Tuning a nanobody against a DUF4440 protein

The target is a DUF4440 domain-containing protein from Bacteroidota. The site considered here combines a largely hydrophobic patch, built mainly from helices and strands, with loops rich in polar and charged side chains.

Target sequence: MKNLFFYLTLVIISACSGSSTQEVIDTDLAFSELSASQGMNHAFLTYAHDSAVMLRKNHEPILGSRAMHELFNAPDSSFTLTWKPSYATIAQSGELAYTYGIYTLTAGQDTSFGTYVTIWKKTAQGWRWVLDSGNAGLGIKNQ

Starting nanobody (VHH): QVQLVESGGGLVQPGRSLRLSCAASGYNVSIGYTAWYRQAPGKQRELVASILYLDNTKYADSVKGRFTISRDNGKNTVYLQMNSLKPEDTAVYYCNVNLKEYWGQGTQVTVSS

All structures and effects on binding described here are predicted by computer, and none has been measured. Residues are numbered sequentially along each chain, not by an antibody scheme.

In the starting model, the binder's Ile31 in CDR1 and Leu52 and Tyr53 in CDR2 cover target Met40, Leu71, Phe72, Phe79, Leu81 and Leu105, while CDR3 meets target Ser78. Each round alters the current lead, the best design so far, and is judged against it.

Round 1 makes the change L99K in CDR3, and computed binding holds about level. Leucine rests against target Ser78, and lysine keeps that contact while adding a hydrogen bond from its backbone. Its long carbon chain may be an adequate substitute here. The starting design remains the current lead.

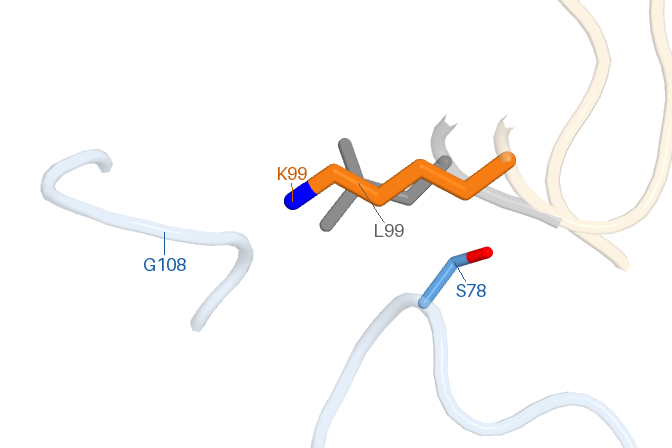
L99K beside target Ser78 and Gly108, with the old side chain in gray, the new one in orange and target residues in blue. In every panel, a dashed line is a polar contact in that particular model; a bond that most other predictions lack is treated as absent in the text.

Round 2 tries Y33H in CDR1, and computed binding goes down. Tyrosine lies against target Ser78 and Ala107. Histidine leaves Ala107, touches Phe79 and forms hydrogen bonds with Ser78 and, through its backbone, Asp76. Meanwhile binder Asn98 loses its own bond to Ser78, so the new contacts may not repay what they displace. The change is dropped.

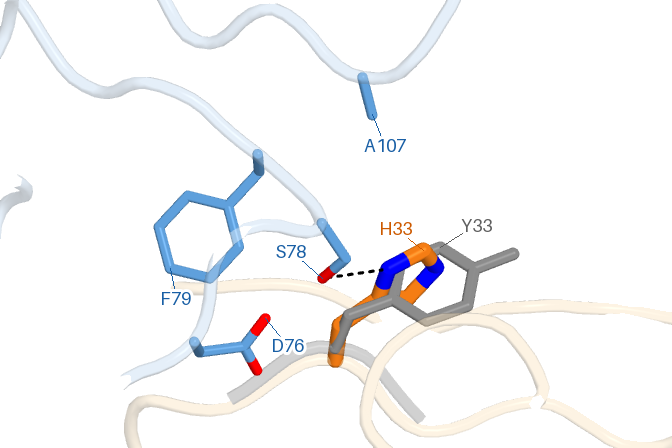
Y33H with target Asp76, Ser78, Phe79 and Ala107.

With I31T/Y53K/L54V in round 3, computed binding falls steeply. The original CDR1 and CDR2 residues cover target Met40, Arg56, Leu71, Phe72, Leu81 and Tyr103, whereas the variant cannot be placed reliably. Less hydrophobic surface and a positive charge near target Arg56 are plausible causes, though the three changes cannot be separated.

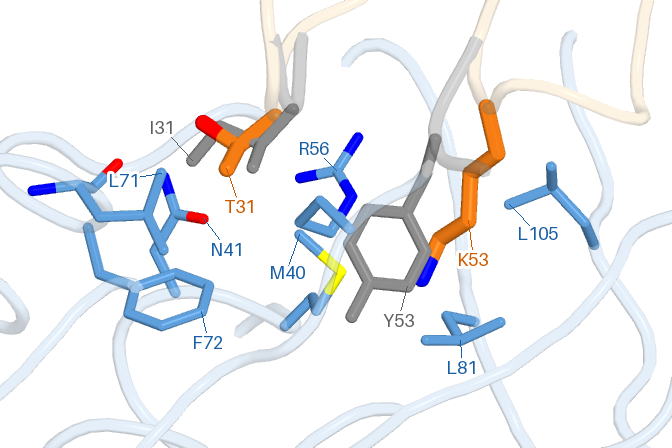
Y53K and I31T overlaid on the earlier design's pose, near target Met40, Arg56, Leu71, Phe72 and Leu81.

Round 4 makes Y53F alone, and computed binding goes up. Tyrosine touches target Met40, Arg56 and Leu81; phenylalanine keeps these and also reaches Met54, Phe72 and Phe79. Removing the hydroxyl probably lets the ring settle into surroundings that offer a polar group little in return for shedding water. This variant becomes the current lead.

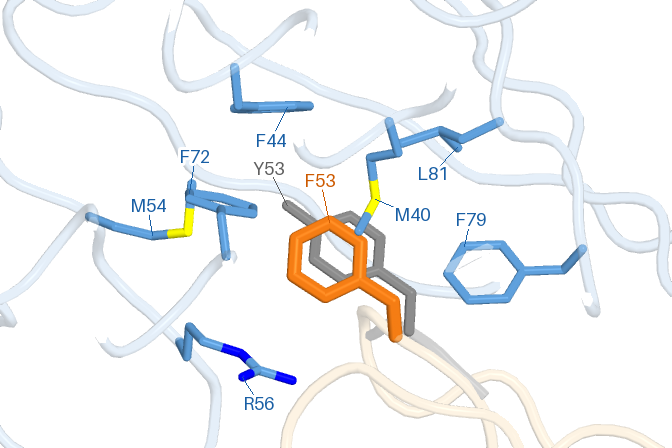
Y53F among target Met40, Met54, Arg56, Phe72, Phe79 and Leu81.

In round 5, N56I in CDR2 sends computed binding far down. The asparagine hydrogen-bonds to target Tyr103 and the backbone of Phe113 while lying against Leu105, Ser112 and Ala136. With isoleucine, no dependable model of the complex emerges. Its branched, nonpolar side chain cannot make those bonds and may also fit poorly.

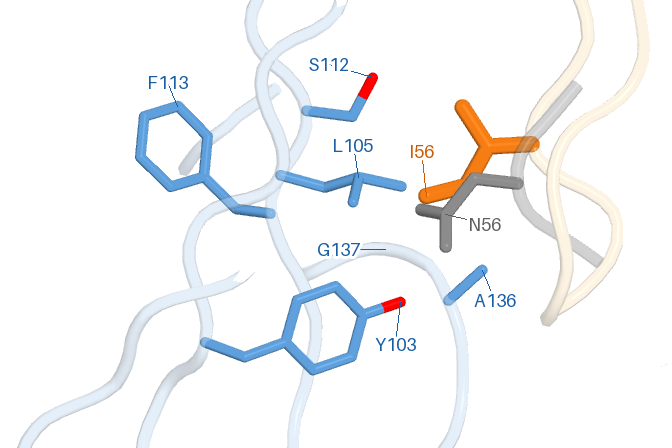
N56I with target Tyr103, Leu105, Ser112, Phe113 and Ala136.

Round 6 pairs I31S/N56D, and computed binding drops sharply. Binder Ser31 bonds to the backbone of target Leu71 but lacks isoleucine's contact with Met40. Binder Asp56 bonds to target Ser112 in place of Tyr103 and Phe113. Either exchange could be responsible, and the new hydrogen bonds evidently do not compensate.

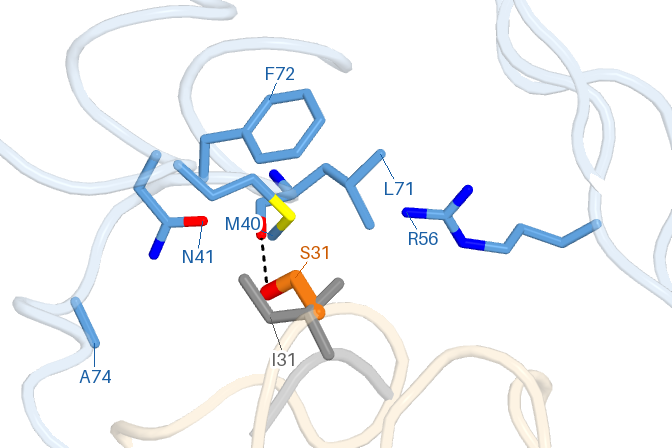
I31S with target Met40, Leu71 and Phe72.

Round 7 combines S30E/N56M/K58T, and computed binding goes down a long way. In the current lead, these positions hydrogen-bond to target Arg56, Tyr103 and the backbones of Thr111 and Phe113. The variant has no trustworthy pose. Methionine's lack of an amide recalls round 5, but the other changes may contribute.

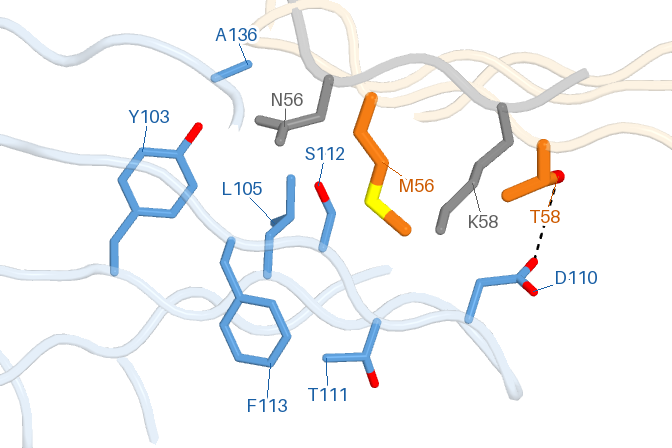
N56M and K58T with target Tyr103, Asp110, Thr111, Ser112 and Phe113.

F53T, in round 8, brings computed binding down heavily. Threonine hydrogen-bonds to target Arg56 and touches Phe79 and Leu105, but gives up the ring's contacts with Met40, Met54, Phe72 and Leu81. A small polar side chain probably leaves this hydrophobic space underfilled, and binder Phe53 stays.

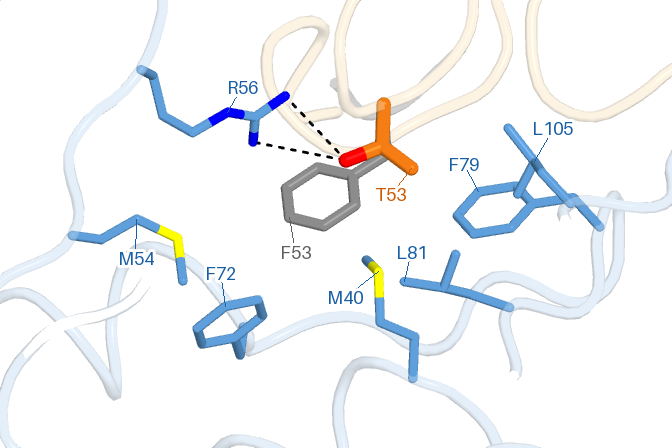
F53T among target Met40, Met54, Arg56, Phe72, Phe79, Leu81 and Leu105.

Round 9 changes all three CDRs with G32L/L52K/N98T, and computed binding plunges. Beforehand, binder Gly32 grazes target Phe79, binder Leu52 rests on target Phe79 and Leu105, and binder Asn98 bonds to target Ser78. The variant's placement is uncertain, so crowding at position 32 and a buried charge at 52 are only possibilities.

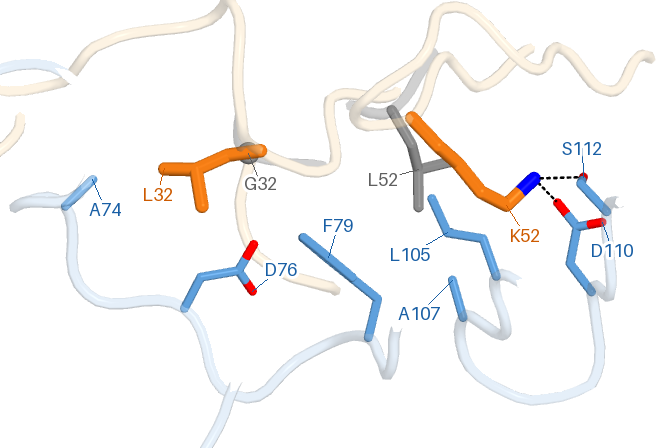
L52K and G32L with target Asp76, Phe79, Leu105 and Ala107.

Round 10 introduces Y33H/N56H/E101K, and computed binding rises. At binder position 33, contact with target Ala107 gives way to contact with Phe79 and a hydrogen bond to Ser78. Binder His56 retains the bond to target Tyr103, and binder Asp55 gains a salt bridge to target Lys57. Position 101 in CDR3 has no lasting contact before or after. Since Y33H alone lowers computed binding in round 2, context or its partners probably matter, but no single change can be credited. All three enter the current lead.

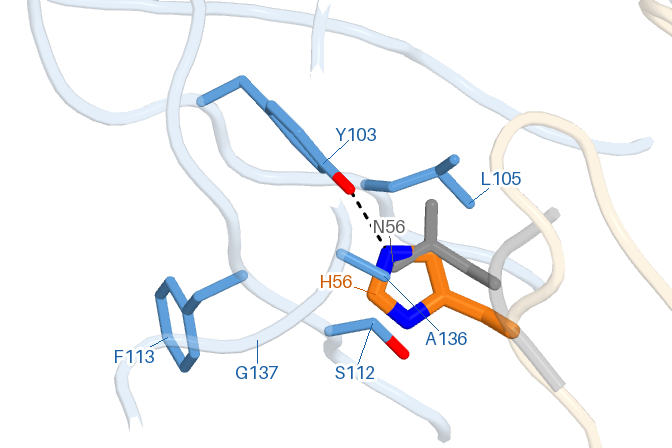
N56H with target Tyr103, Ser112, Phe113 and Ala136.

With N98D in round 11, computed binding goes up. This CDR3 asparagine bonds to the backbone of target Pro75 and Ser77, while aspartate engages both the backbone and side chain of Ser78. Binder Leu99 also gains contact with target Phe79 and Ala107. The carboxylate, a strong hydrogen-bond acceptor, may seat CDR3 better against the loop. The change is kept.

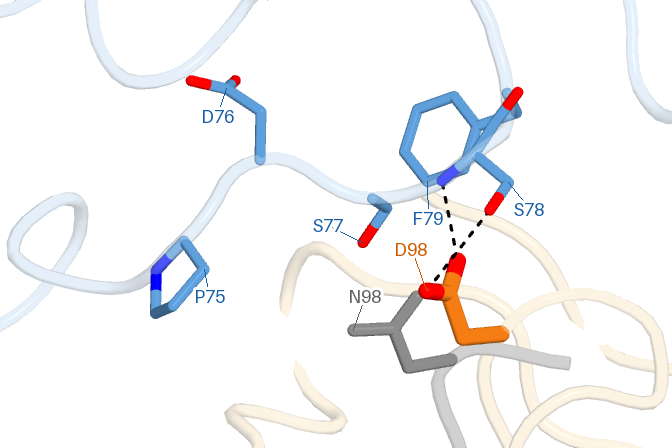
N98D beside the target loop from Pro75 to Phe79.

Round 12 returns to L99K, and computed binding goes down. Leucine now touches target Phe79 and Ala107 as well as Ser78, and lysine retains only Ser78. The change that is neutral in round 1 probably costs more here because there is hydrophobic packing to lose. The current lead stands.

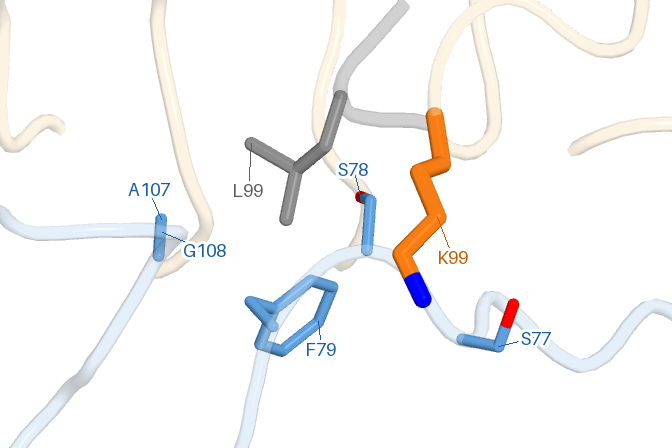
L99K with target Ser78, Phe79 and Ala107.

In round 13, L54D/L99K moves computed binding up. Leu54 in the binder's CDR2 touches target Tyr103 and Gly134; aspartate hydrogen-bonds to Tyr103 and Ser112 and lies against Leu105 and Ala136. Binder His56 gives up its bond to Tyr103, and binder Lys99 again touches only target Ser78. Because L99K alone is unfavorable in this same background, the gain points to L54D, presumably through its new bonds. Both changes are carried forward.

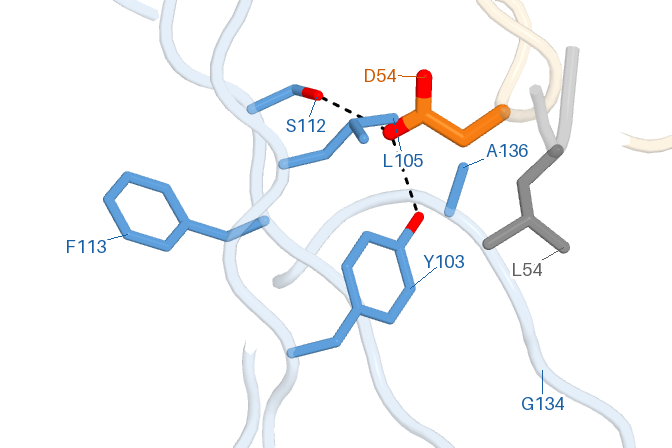
L54D with target Tyr103, Leu105, Ser112, Gly134 and Ala136.

Round 14 tests the neighboring change D55T, and computed binding falls sharply. Aspartate forms a salt bridge with target Lys57, whereas threonine rests on Ala136. Binder Ser30, His33 and Leu52 also lose packing, which suggests that the charge pair helps hold the wider interface in place.

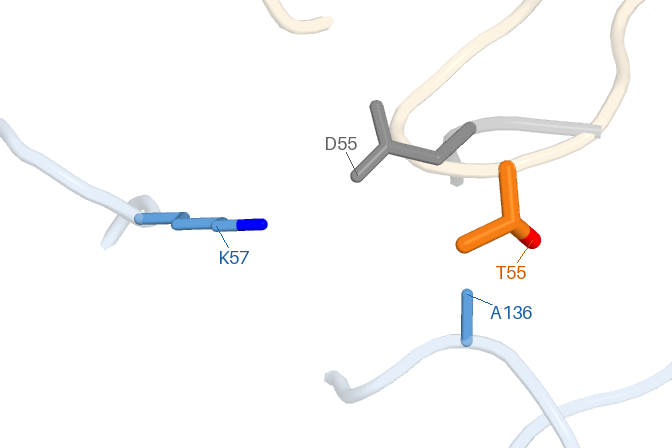
D55T with target Lys57 and Ala136.

Round 15 applies I31L/D54Y/K58F, and computed binding goes far down. Binder Leu31 keeps target Leu71 but loses Met40 and Phe72. Binder Tyr54 lies against target Arg56 and Tyr103 without aspartate's hydrogen bonds. Binder Phe58 reaches target Leu105, Ala107 and Asp110, where lysine only brushes Asp110. The whole binder shifts, perhaps to accommodate the larger rings, and the blame cannot be divided.

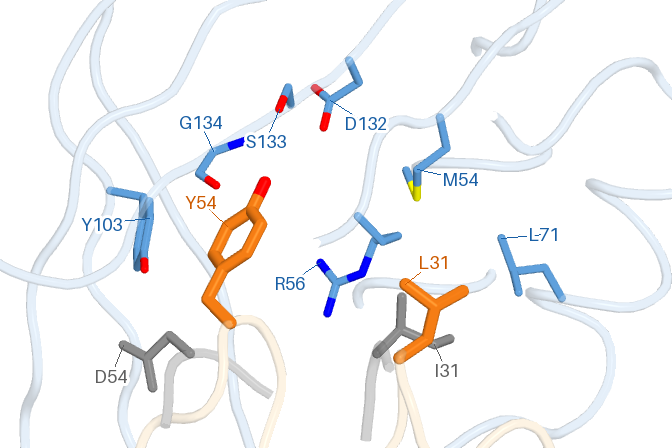
D54Y and I31L with target Arg56, Leu71, Tyr103, Ser133 and Gly134.

F53G/K58T, in round 16, produces a large drop in computed binding. No reliable pose results. Glycine removes the ring that lies against target Met40, Phe79, Leu81 and Leu105. Since binder Lys58 hardly meets the target in the current lead, the missing ring is the likelier cause, in line with round 8.

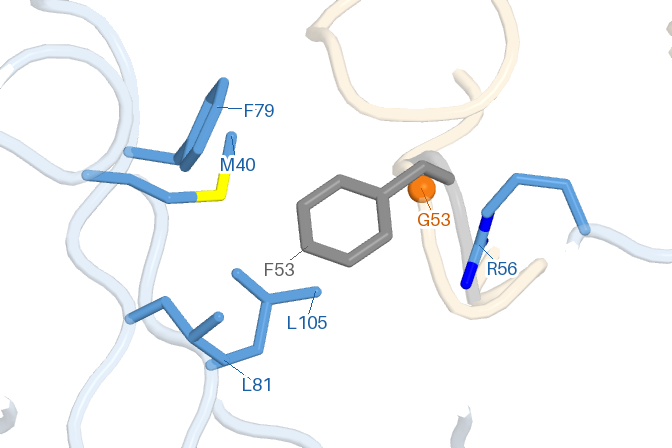
F53G overlaid on the earlier design's pose, with target Met40, Arg56, Phe79, Leu81 and Leu105.

Round 17 makes G26M/S30Y in CDR1, and computed binding goes down. Position 26 only skims target Asn73 and Ala74 with either residue. Binder Tyr30 keeps serine's backbone hydrogen bond to target Arg56, but its packing moves from Arg56 to His59, Ile62 and Leu71. These contacts do not clearly explain the decline.

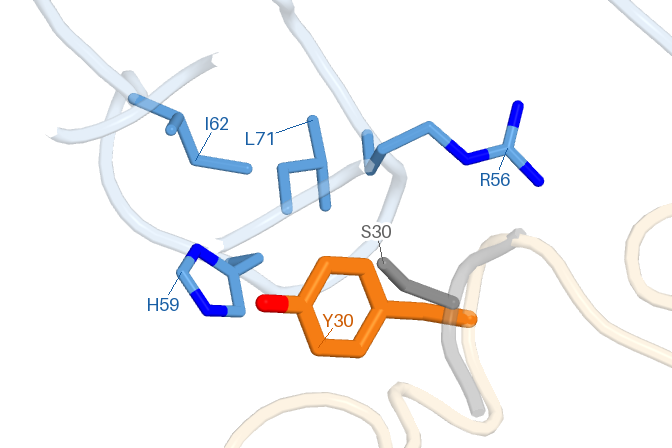
S30Y with target Arg56, His59, Ile62 and Leu71.

With S30D/I31Y/D54L in round 18, computed binding drops steeply. Binder Asp30 trades a backbone hydrogen bond for a salt bridge with target Arg56, and binder Tyr31 adds target Met54 and Arg56 to isoleucine's contacts. However, binder Leu54 loses the bonds to target Tyr103 and Ser112, and binder Phe53 loses its backbone bond to Arg56. Undoing L54D probably contributes, and tyrosine may be too bulky at 31.

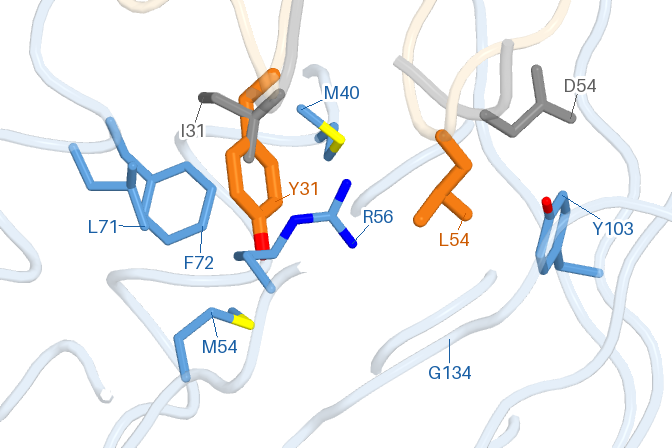
I31Y and D54L with target Met40, Met54, Arg56, Leu71, Phe72 and Tyr103.

The best design is therefore that of round 13, carrying Y33H/Y53F/L54D/N56H/N98D/L99K/E101K. Its computed binding is far above that of the starting nanobody.

Final sequence: QVQLVESGGGLVQPGRSLRLSCAASGYNVSIGHTAWYRQAPGKQRELVASILFDDHTKYADSVKGRFTISRDNGKNTVYLQMNSLKPEDTAVYYCNVDKKKYWGQGTQVTVSS

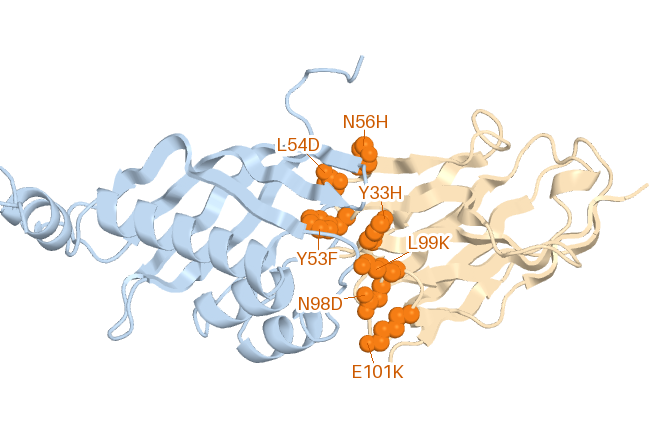
The final complex, with the target in pale blue, the binder in pale orange and side chains that differ from the start as orange spheres.

For this target, the predictions favor a binder with a hydrophobic center: phenylalanine at 53, supported by Ile31 and Leu52, against target Met40, Leu71, Phe72, Phe79, Leu81 and Leu105. The evidence is firmest at 53, since 31 and 52 are altered only in combinations.

Around that center, they favor well-placed polar groups on the binder: Asp54 toward target Tyr103 and Ser112, Asp55 toward target Lys57, and Asp98 toward the target loop from Asp76 to Ser78. Asparagine or histidine suits binder position 56, while the effects at 33 and 99 appear to depend on the rest of the design. The predictions argue against small residues at 53, aliphatic ones at 56 and removal of the charge at 55, and they give no reward for extra bulk that displaces these established contacts.